# A minibinder at the surface of the ferric uptake regulation protein

The target, ferric uptake regulation protein: MNRTQKQKVELLCQQRGVRLTPQRLTVLELIVTHQGAISAYDLLEQLKQIEPQAKPPTIYRALDFLVTQGFVHKVESINSYISCCVIGEHAHFSQLFICRTCDDVVEFHDNDITKQLTKHAEQIGFSVENHIVETHGTCKTCLSNNKKN

The starting minibinder, 93 residues long: SRFGVSAEEFARAMKEELPEMYEEFLMALRPMEPDEDDEEHRRRLRRAFARGEEPRLAERFYRMAQQDELLRMLRLDYSEEEYQRFRRILRRR

Modelled complex:
Amino acid sequence: MNRTQKQKVELLCQQRGVRLTPQRLTVLELIVTHQGAISAYDLLEQLKQIEPQAKPPTIYRALDFLVTQGFVHKVESINSYISCCVIGEHAHFSQLFICRTCDDVVEFHDNDITKQLTKHAEQIGFSVENHIVETHGTCKTCLSNNKKN
Amino acid sequence: SRFGVSAEEFARAMKEELPEMYEEFLMALRPMEPDEDDEEHRRRLRRAFARGEEPRLAERFYRMAQQDELLRMLRLDYSEEEYQRFRRILRRR
Repeated sequence: MNRTQKQKVELLCQQRGVRLTPQRLTVLELIVTHQGAISAYDLLEQLKQIEPQAKPPTIYRALDFLVTQGFVHKVESINSYISCCVIGEHAHFSQLFICRTCDDVVEFHDNDITKQLTKHAEQIGFSVENHIVETHGTCKTCLSNNKKN
Repeated sequence: SRFGVSAEEFARAMKEELPEMYEEFLMALRPMEPDEDDEEHRRRLRRAFARGEEPRLAERFYRMAQQDELLRMLRLDYSEEEYQRFRRILRRR
């Protein structure tokens, strides 16, 4: 995690009145430096290289904090986690493309998609707190591989 | 049968046989307040229990506990005795 990203996370935690403990920061850094989505299992294995006393509750507690603060998204369909590419006001409104073949995840934030979902919710009196839209398909790389068969 | 113990039976057995593991997982599964340390989280967990939230948290733990990923993590990070006791609780009728 670069210096600017770390300073932004630290500032947000101070502004929100929450503690970015060394352990929480370490777990966030492991997720940010990982390419793609990472499971709690693999995160715990990596964390134990730094904190050998870490156990399964340790990682789940840190992940809950990071997801709640919008620094990390849980990708429910593959039971894994990614770093949020937009840390700030709209971290809880994200759209994901997930390749069913290789599990690659692309995050984006389309305000028009968010606006349409909110508009529909308002029409039926539903109060939206957050959304993560998971869209499953096949990425460009895997499509190319399928055509070679 | 297709199902092992119920979530309620699981919670009762866990509290009796593996109480520290049970508490730590329920602490991990309860949504955290932004400013907490471990003692504050335990106090909030106890208040959640007083409000009747334990069955919901226990059911979440029960569902997580049936996943292969969690069982692999438990086997690596707990004693073999604790792991086998956990497995036995899940398979109890």

The site centres on a helical stretch of the target carrying P56, P57, Y60 and R61. Target A40, Y41 and L44 extend the surface available to nonpolar side chains, while R19, R24, K48 and K55 add positive charge. The binder meets this site mainly with helix 2, which carries E24, F25 and A28, and helix 5, which carries E69, M73, L76 and D77.

All structures and outcomes here are computed predictions, unconfirmed by experiment. Each mutant is made from the best design so far, called the reference, and compared with it. Substitutions carry forward only when a mutant becomes the new reference.

## The binder around target R61 and Y41

The first mutant combines A28D and M32H, and the modelled interaction gets weaker. In the reference, binder A28 sits against target P57, Y60 and R61, while binder M32 lies along R61. The mutant cannot be placed reliably, so its contacts are unknown. Aspartate may fit poorly where a small methyl group sat, but either substitution could be responsible.

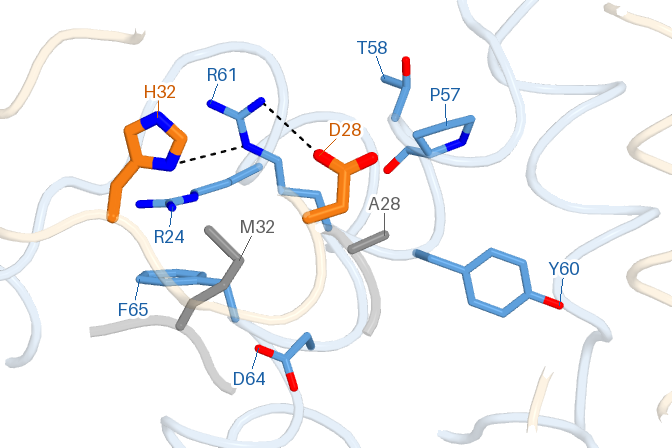
Binder A28D and M32H near target P57, Y60 and R61, with old side chains in gray, new ones in orange and target residues in blue. The close-ups each come from a single predicted structure, whose polar contacts are dashed; the text follows the consensus of the predictions, so the two can differ.

Pairing Q67T with M73W also weakens the modelled interaction. Binder Q67 only grazes target N79, whereas M73 nestles among target A40, Y41, L44, P56 and Y60. A rigid, bulky tryptophan plausibly crowds a space that flexible methionine can follow. That remains an inference, since the mutant's position is uncertain and neither substitution is tested alone.

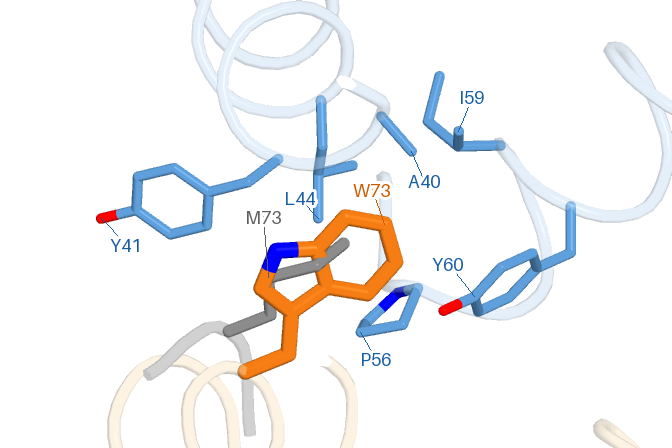
Binder M73W among target A40, Y41, L44, P56 and Y60.

With L76Y, the modelled interaction stays about the same. The leucine on binder helix 5 rests against target Y41, and the tyrosine makes only light contact with that ring. An aromatic side chain beside another does not automatically stack with it, and the reference keeps its leucine.

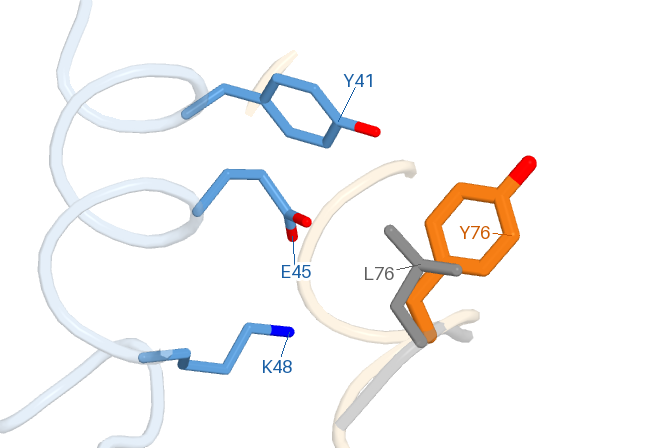
Binder L76Y beside target Y41, E45 and K48.

## Binder helix 2 and the following loop

P34W leaves the modelled interaction essentially unchanged. The binder's loop proline leans on target V18, while the much larger tryptophan only skims G17 and V18. The extra nonpolar surface apparently finds little to bury itself against.

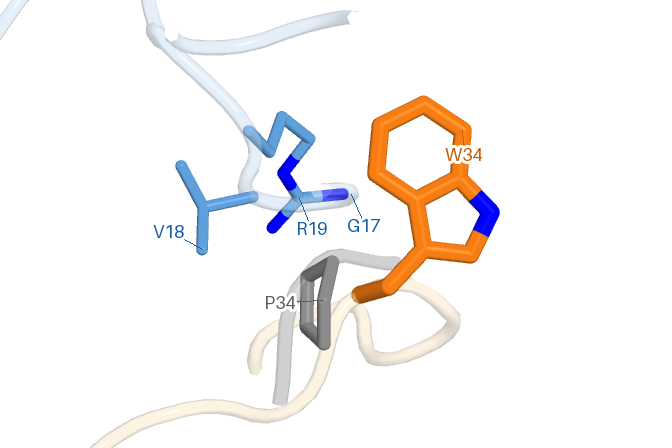
Binder P34W near target G17, V18 and R19, with the old binder laid onto the new pose.

E24H makes the modelled interaction weaker. Binder E24 lies against target P57 and forms a salt bridge, a pairing of opposite charges, with target R61. Histidine is mostly neutral and cannot supply the same negative charge. Losing that pairing is a likely cause, although the mutant yields no dependable structure to check.

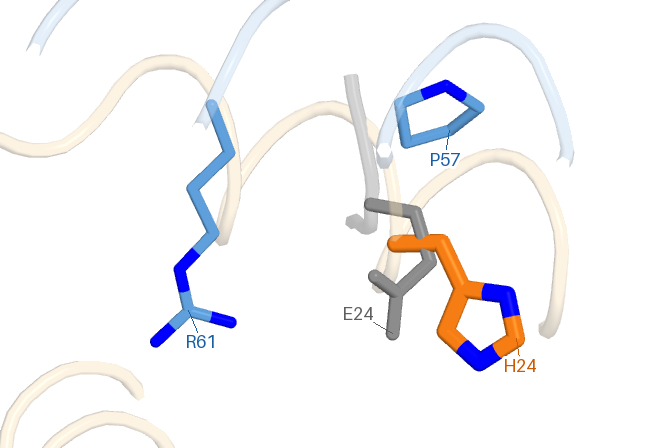
Binder E24H beside target P57 and R61.

After F25M, the modelled interaction is again weaker. The ring of binder F25 covers target P56 and P57, and proline rings are good partners for an aromatic face. Methionine is still nonpolar but lacks that broad, flat shape, which may explain the loss. Where the mutant sits is unresolved.

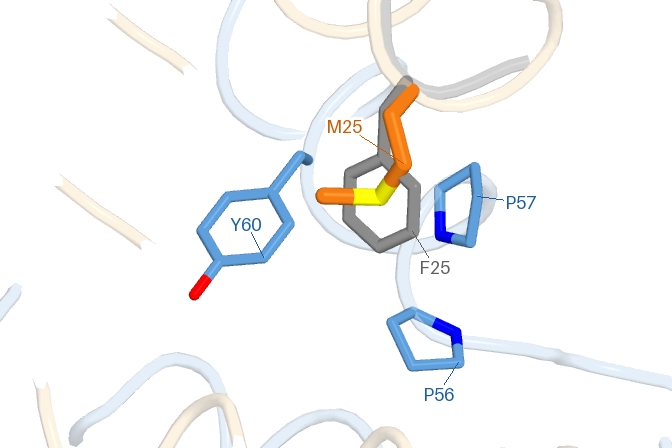
Binder F25M near target P56, P57 and Y60, with the mutant laid onto the earlier pose.

M32N has little effect on the modelled interaction. The binder's methionine runs alongside target R61, whereas the shorter, polar asparagine just brushes target R24 and R61. This suggests that methionine's nonpolar contact contributes little here. The starting design remains the reference.

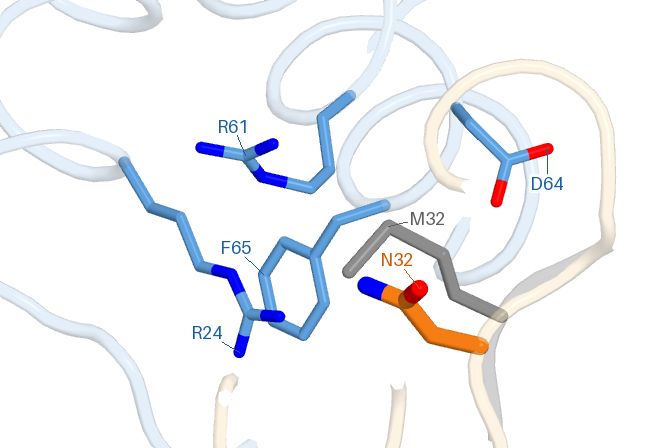
Binder M32N near target R24 and R61.

With M32E, the modelled interaction gets much stronger. In place of methionine's contact with target R61, glutamate forms salt bridges with target R24 and R61. Elsewhere, binder L74 settles against target P56. Since neutral asparagine makes no real difference at position 32, the gain probably comes from negative charge rather than polarity alone. This mutant becomes the reference.

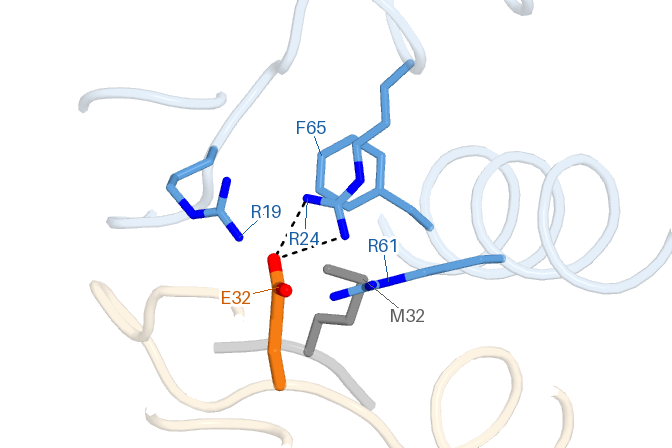
Binder M32E near target R19, R24 and R61, with the old binder laid onto the new pose.

## Along the target from K55 to R61

Y78I weakens the modelled interaction. Binder Y78, in the loop after helix 5, lies over target K55 and P56, but isoleucine keeps no consistent contact with the target, perhaps because it lacks the ring's reach. Binder M21 gains contact with target P57, and binder F25 and A65 with target Y60. These gains apparently fall short, as binder A28 also loses target P57 and binder L74 loses target P56.

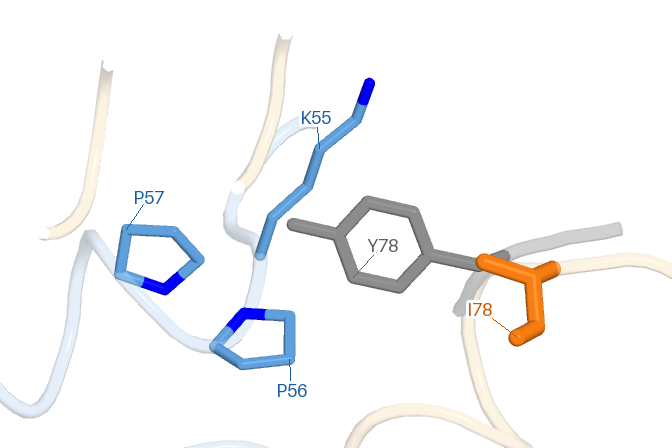
Binder Y78I beside target K55, P56 and P57.

A28D on its own makes the modelled interaction much weaker. The reference alanine fits closely against target P57 and R61, and the mutant has no trustworthy placement. A nearby arginine does not guarantee that an acid will help: aspartate probably lacks room here, or sheds water without finding a good partner. The result suggests that A28D contributes to the earlier loss alongside M32H.

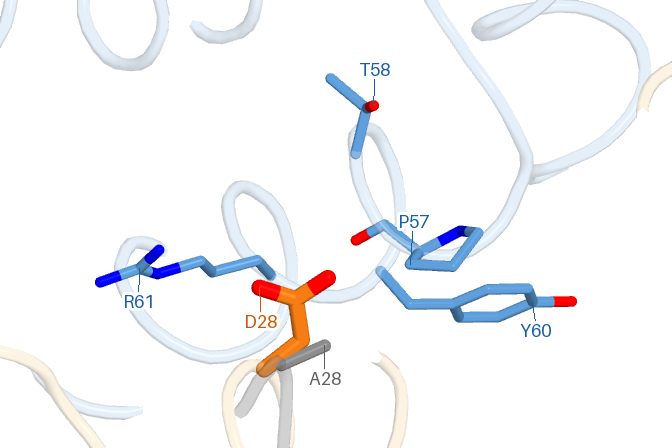
Binder A28D near target P57, Y60 and R61, with the mutant laid onto the earlier pose.

Under E32R, the modelled interaction weakens sharply. The substitution removes the acid that pairs with target R24 and R61 and brings a positive charge toward them. No reliable arrangement emerges, but lost attraction and added repulsion would fit the other results at binder position 32.

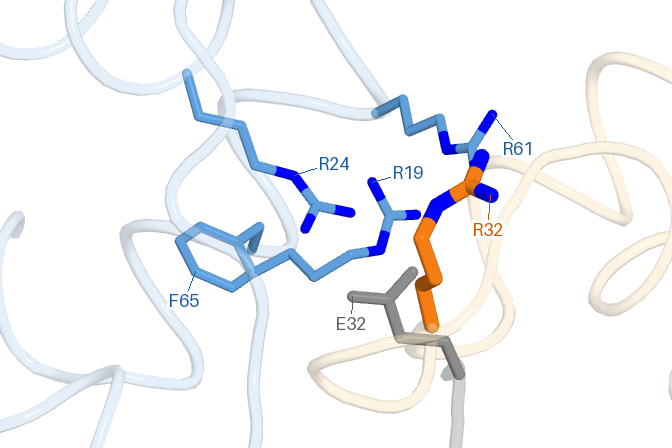
Binder E32R near target R19, R24 and R61, with the mutant laid onto the earlier pose.

M64L strengthens the modelled interaction. Both side chains reach from binder helix 4 to target Y60, and binder L74 actually loosens its contact with target P56, so the contacts do not explain the gain. Leucine is less flexible than methionine and may cost less to hold against the ring. The new reference carries M32E and M64L.

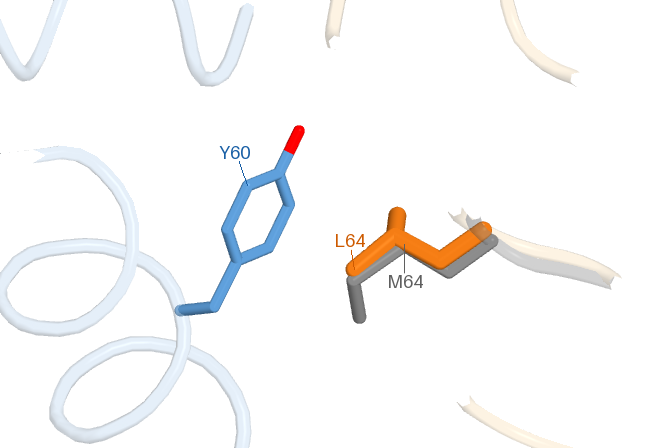
Binder M64L beside target Y60.

Following E32D, the modelled interaction holds roughly level. Aspartate is one carbon shorter than glutamate, yet it keeps the salt bridges to target R24 and R61. Charge seems to matter more than exact length in this binder loop. The reference retains E32.

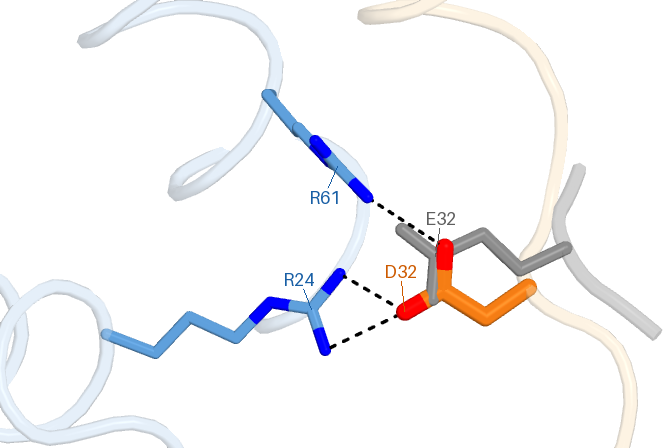
Binder E32D with target R24 and R61.

## Binder helices 5 and 2 around target P56

L70G leaves the modelled interaction far weaker. Binder L70 has only glancing contact with target P56 and Y60, so direct contacts hardly account for the size of the loss, and the mutant's placement is uncertain. Glycine removes the side chain and favors helices poorly. It may therefore unsettle helix 5, which presents binder E69 and M73 to the target.

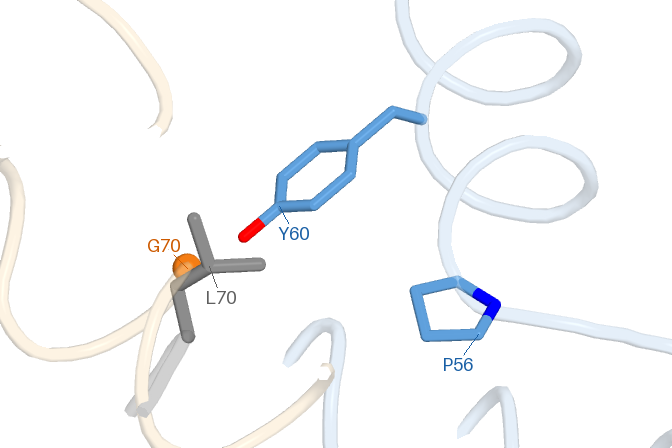
Binder L70G near target P56 and Y60.

Together, L74Q and L76F greatly weaken the modelled interaction. In the reference, binder L74 lightly meets target P56 and binder L76 rests on target Y41; the mutant's contacts cannot be read with confidence. The earlier tolerance of tyrosine at position 76 casts suspicion on polar glutamine at 74. However, that test used a different reference, and this pair does not separate the effects.

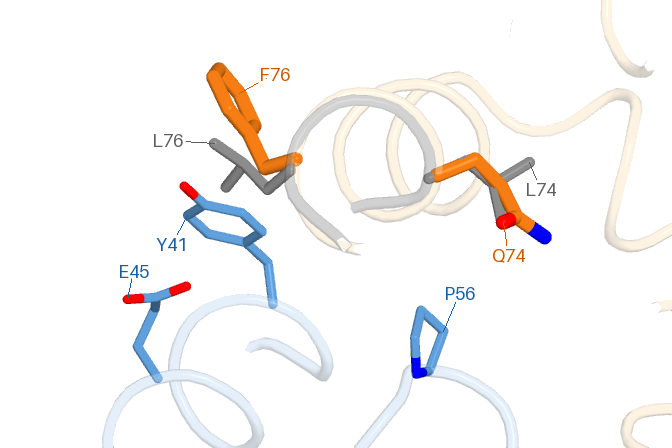
Binder L74Q and L76F near target Y41, E45 and P56.

With F25L, the modelled interaction becomes much weaker. Leucine still contacts target P56 and P57, but its neighbours shift. Binder E24 trades contact with target P57 for K55, binder A28 trades target R61 for Y60, and binder M27 meets target P57. Binder E32 also loses its salt bridge to target R24. Taken with F25M, this suggests that phenylalanine's shape seats helix 2 in a way these other nonpolar side chains cannot.

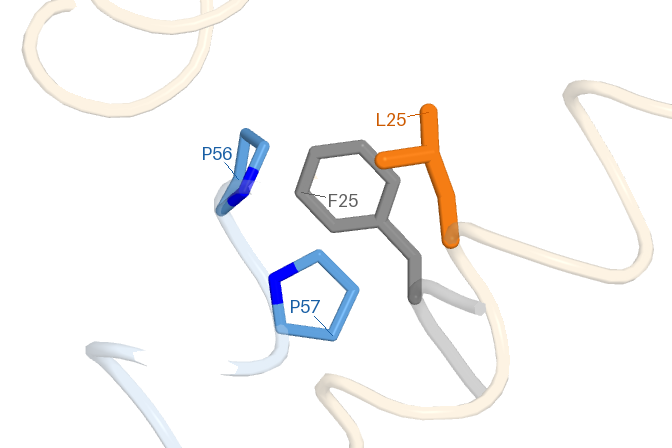
Binder F25L beside target P56 and P57, with the old binder laid onto the new pose.

Combining E36W with L70V gives a far weaker modelled interaction. Binder E36 sits just within reach of target R19, and tryptophan finds no lasting target contact. Binder V70 rests on target Y60 and binder E69 gains a hydrogen bond to the backbone of target A40, but the salt bridge from binder D38 to target R61 disappears. Removing an acid near the arginines could hurt, as could placing valine, a poorer helix former, in helix 5. Neither explanation is isolated.

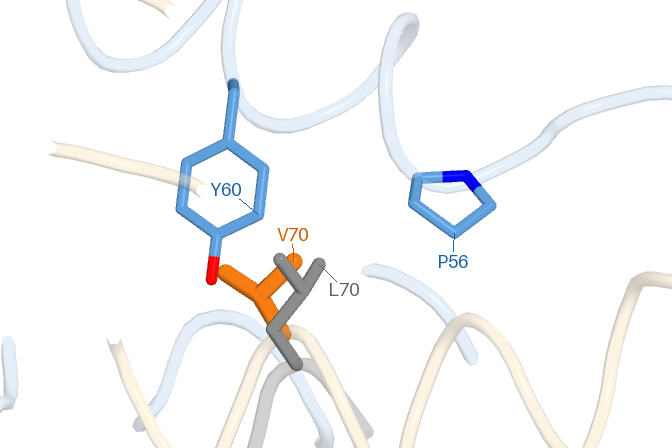
Binder L70V near target P56 and Y60.

When L74I and D77G come together, the modelled interaction gets stronger. Isoleucine, like leucine, only grazes target P56. Glycine gives up aspartate's salt bridge to target K48 and its firmer contact with P56, lightly meeting K48, A54, K55 and P56 instead. Along helix 5, binder L70 gains contact with target Y60, binder M73 with target I59, and binder L76 with target L44. Polar links are lost from binder R60, Q67 and E69 to target D64, N79 and S39, respectively. Closer nonpolar packing may outweigh those losses, though neither substitution can take the credit alone. Both carry forward.

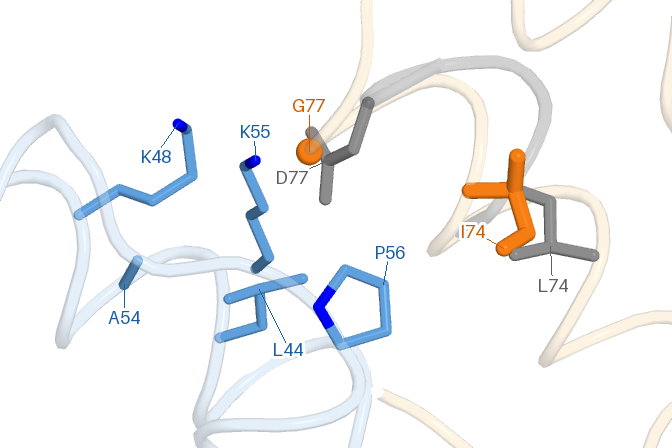
Binder L74I and D77G near target L44, K48, A54, K55 and P56.

## The whole interface

The best design overall carries M32E, M64L, L74I and D77G, and its modelled interaction is much stronger than that of the start. Its interface is predicted with confidence.

Its sequence: SRFGVSAEEFARAMKEELPEMYEEFLMALRPEEPDEDDEEHRRRLRRAFARGEEPRLAERFYRLAQQDELLRMIRLGYSEEEYQRFRRILRRR

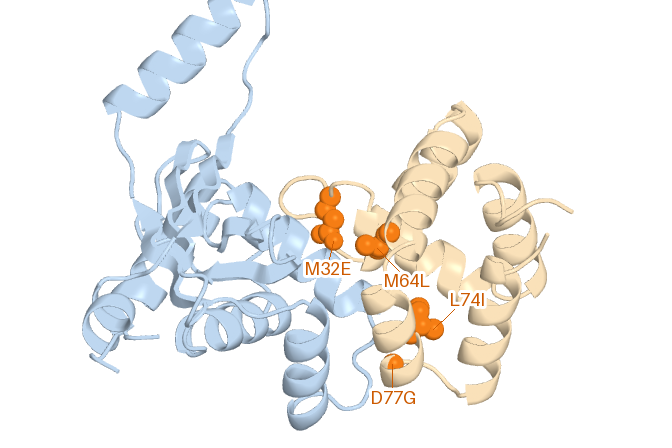
The final complex, with the target in pale blue, the binder in pale orange and side chains that differ from the start as orange spheres.

Against this target, the predictions favor a closely fitted nonpolar centre with acids facing the positive charges beside it. Binder position 32 does best with glutamate or aspartate paired to target R24 and R61. Binder D38 also pairs with R61, and binder E24, favored over histidine, pairs with target K55 in the final design.

Over target P56 and P57, the predictions favor aromatic rings at binder positions 25 and 78 and a small alanine at 28. Leucines at binder positions 64 and 70 suit target Y60. Binder M73 spans the surface from target Y41 to Y60, while binder E69, R72 and L76 gather around Y41. Isoleucine at 74 and glycine at 77 are supported only as a pair.

In the binder, the predictions argue against positive charge at 32, aspartate at 28, glycine at 70, and replacing the rings at 25 or 78 with nonaromatic side chains. Tryptophan at 36 or 73, valine at 70 and glutamine at 74 are suspect, although each appears only alongside another substitution. Extra bulk on its own at 34 or 76 brings no predicted gain.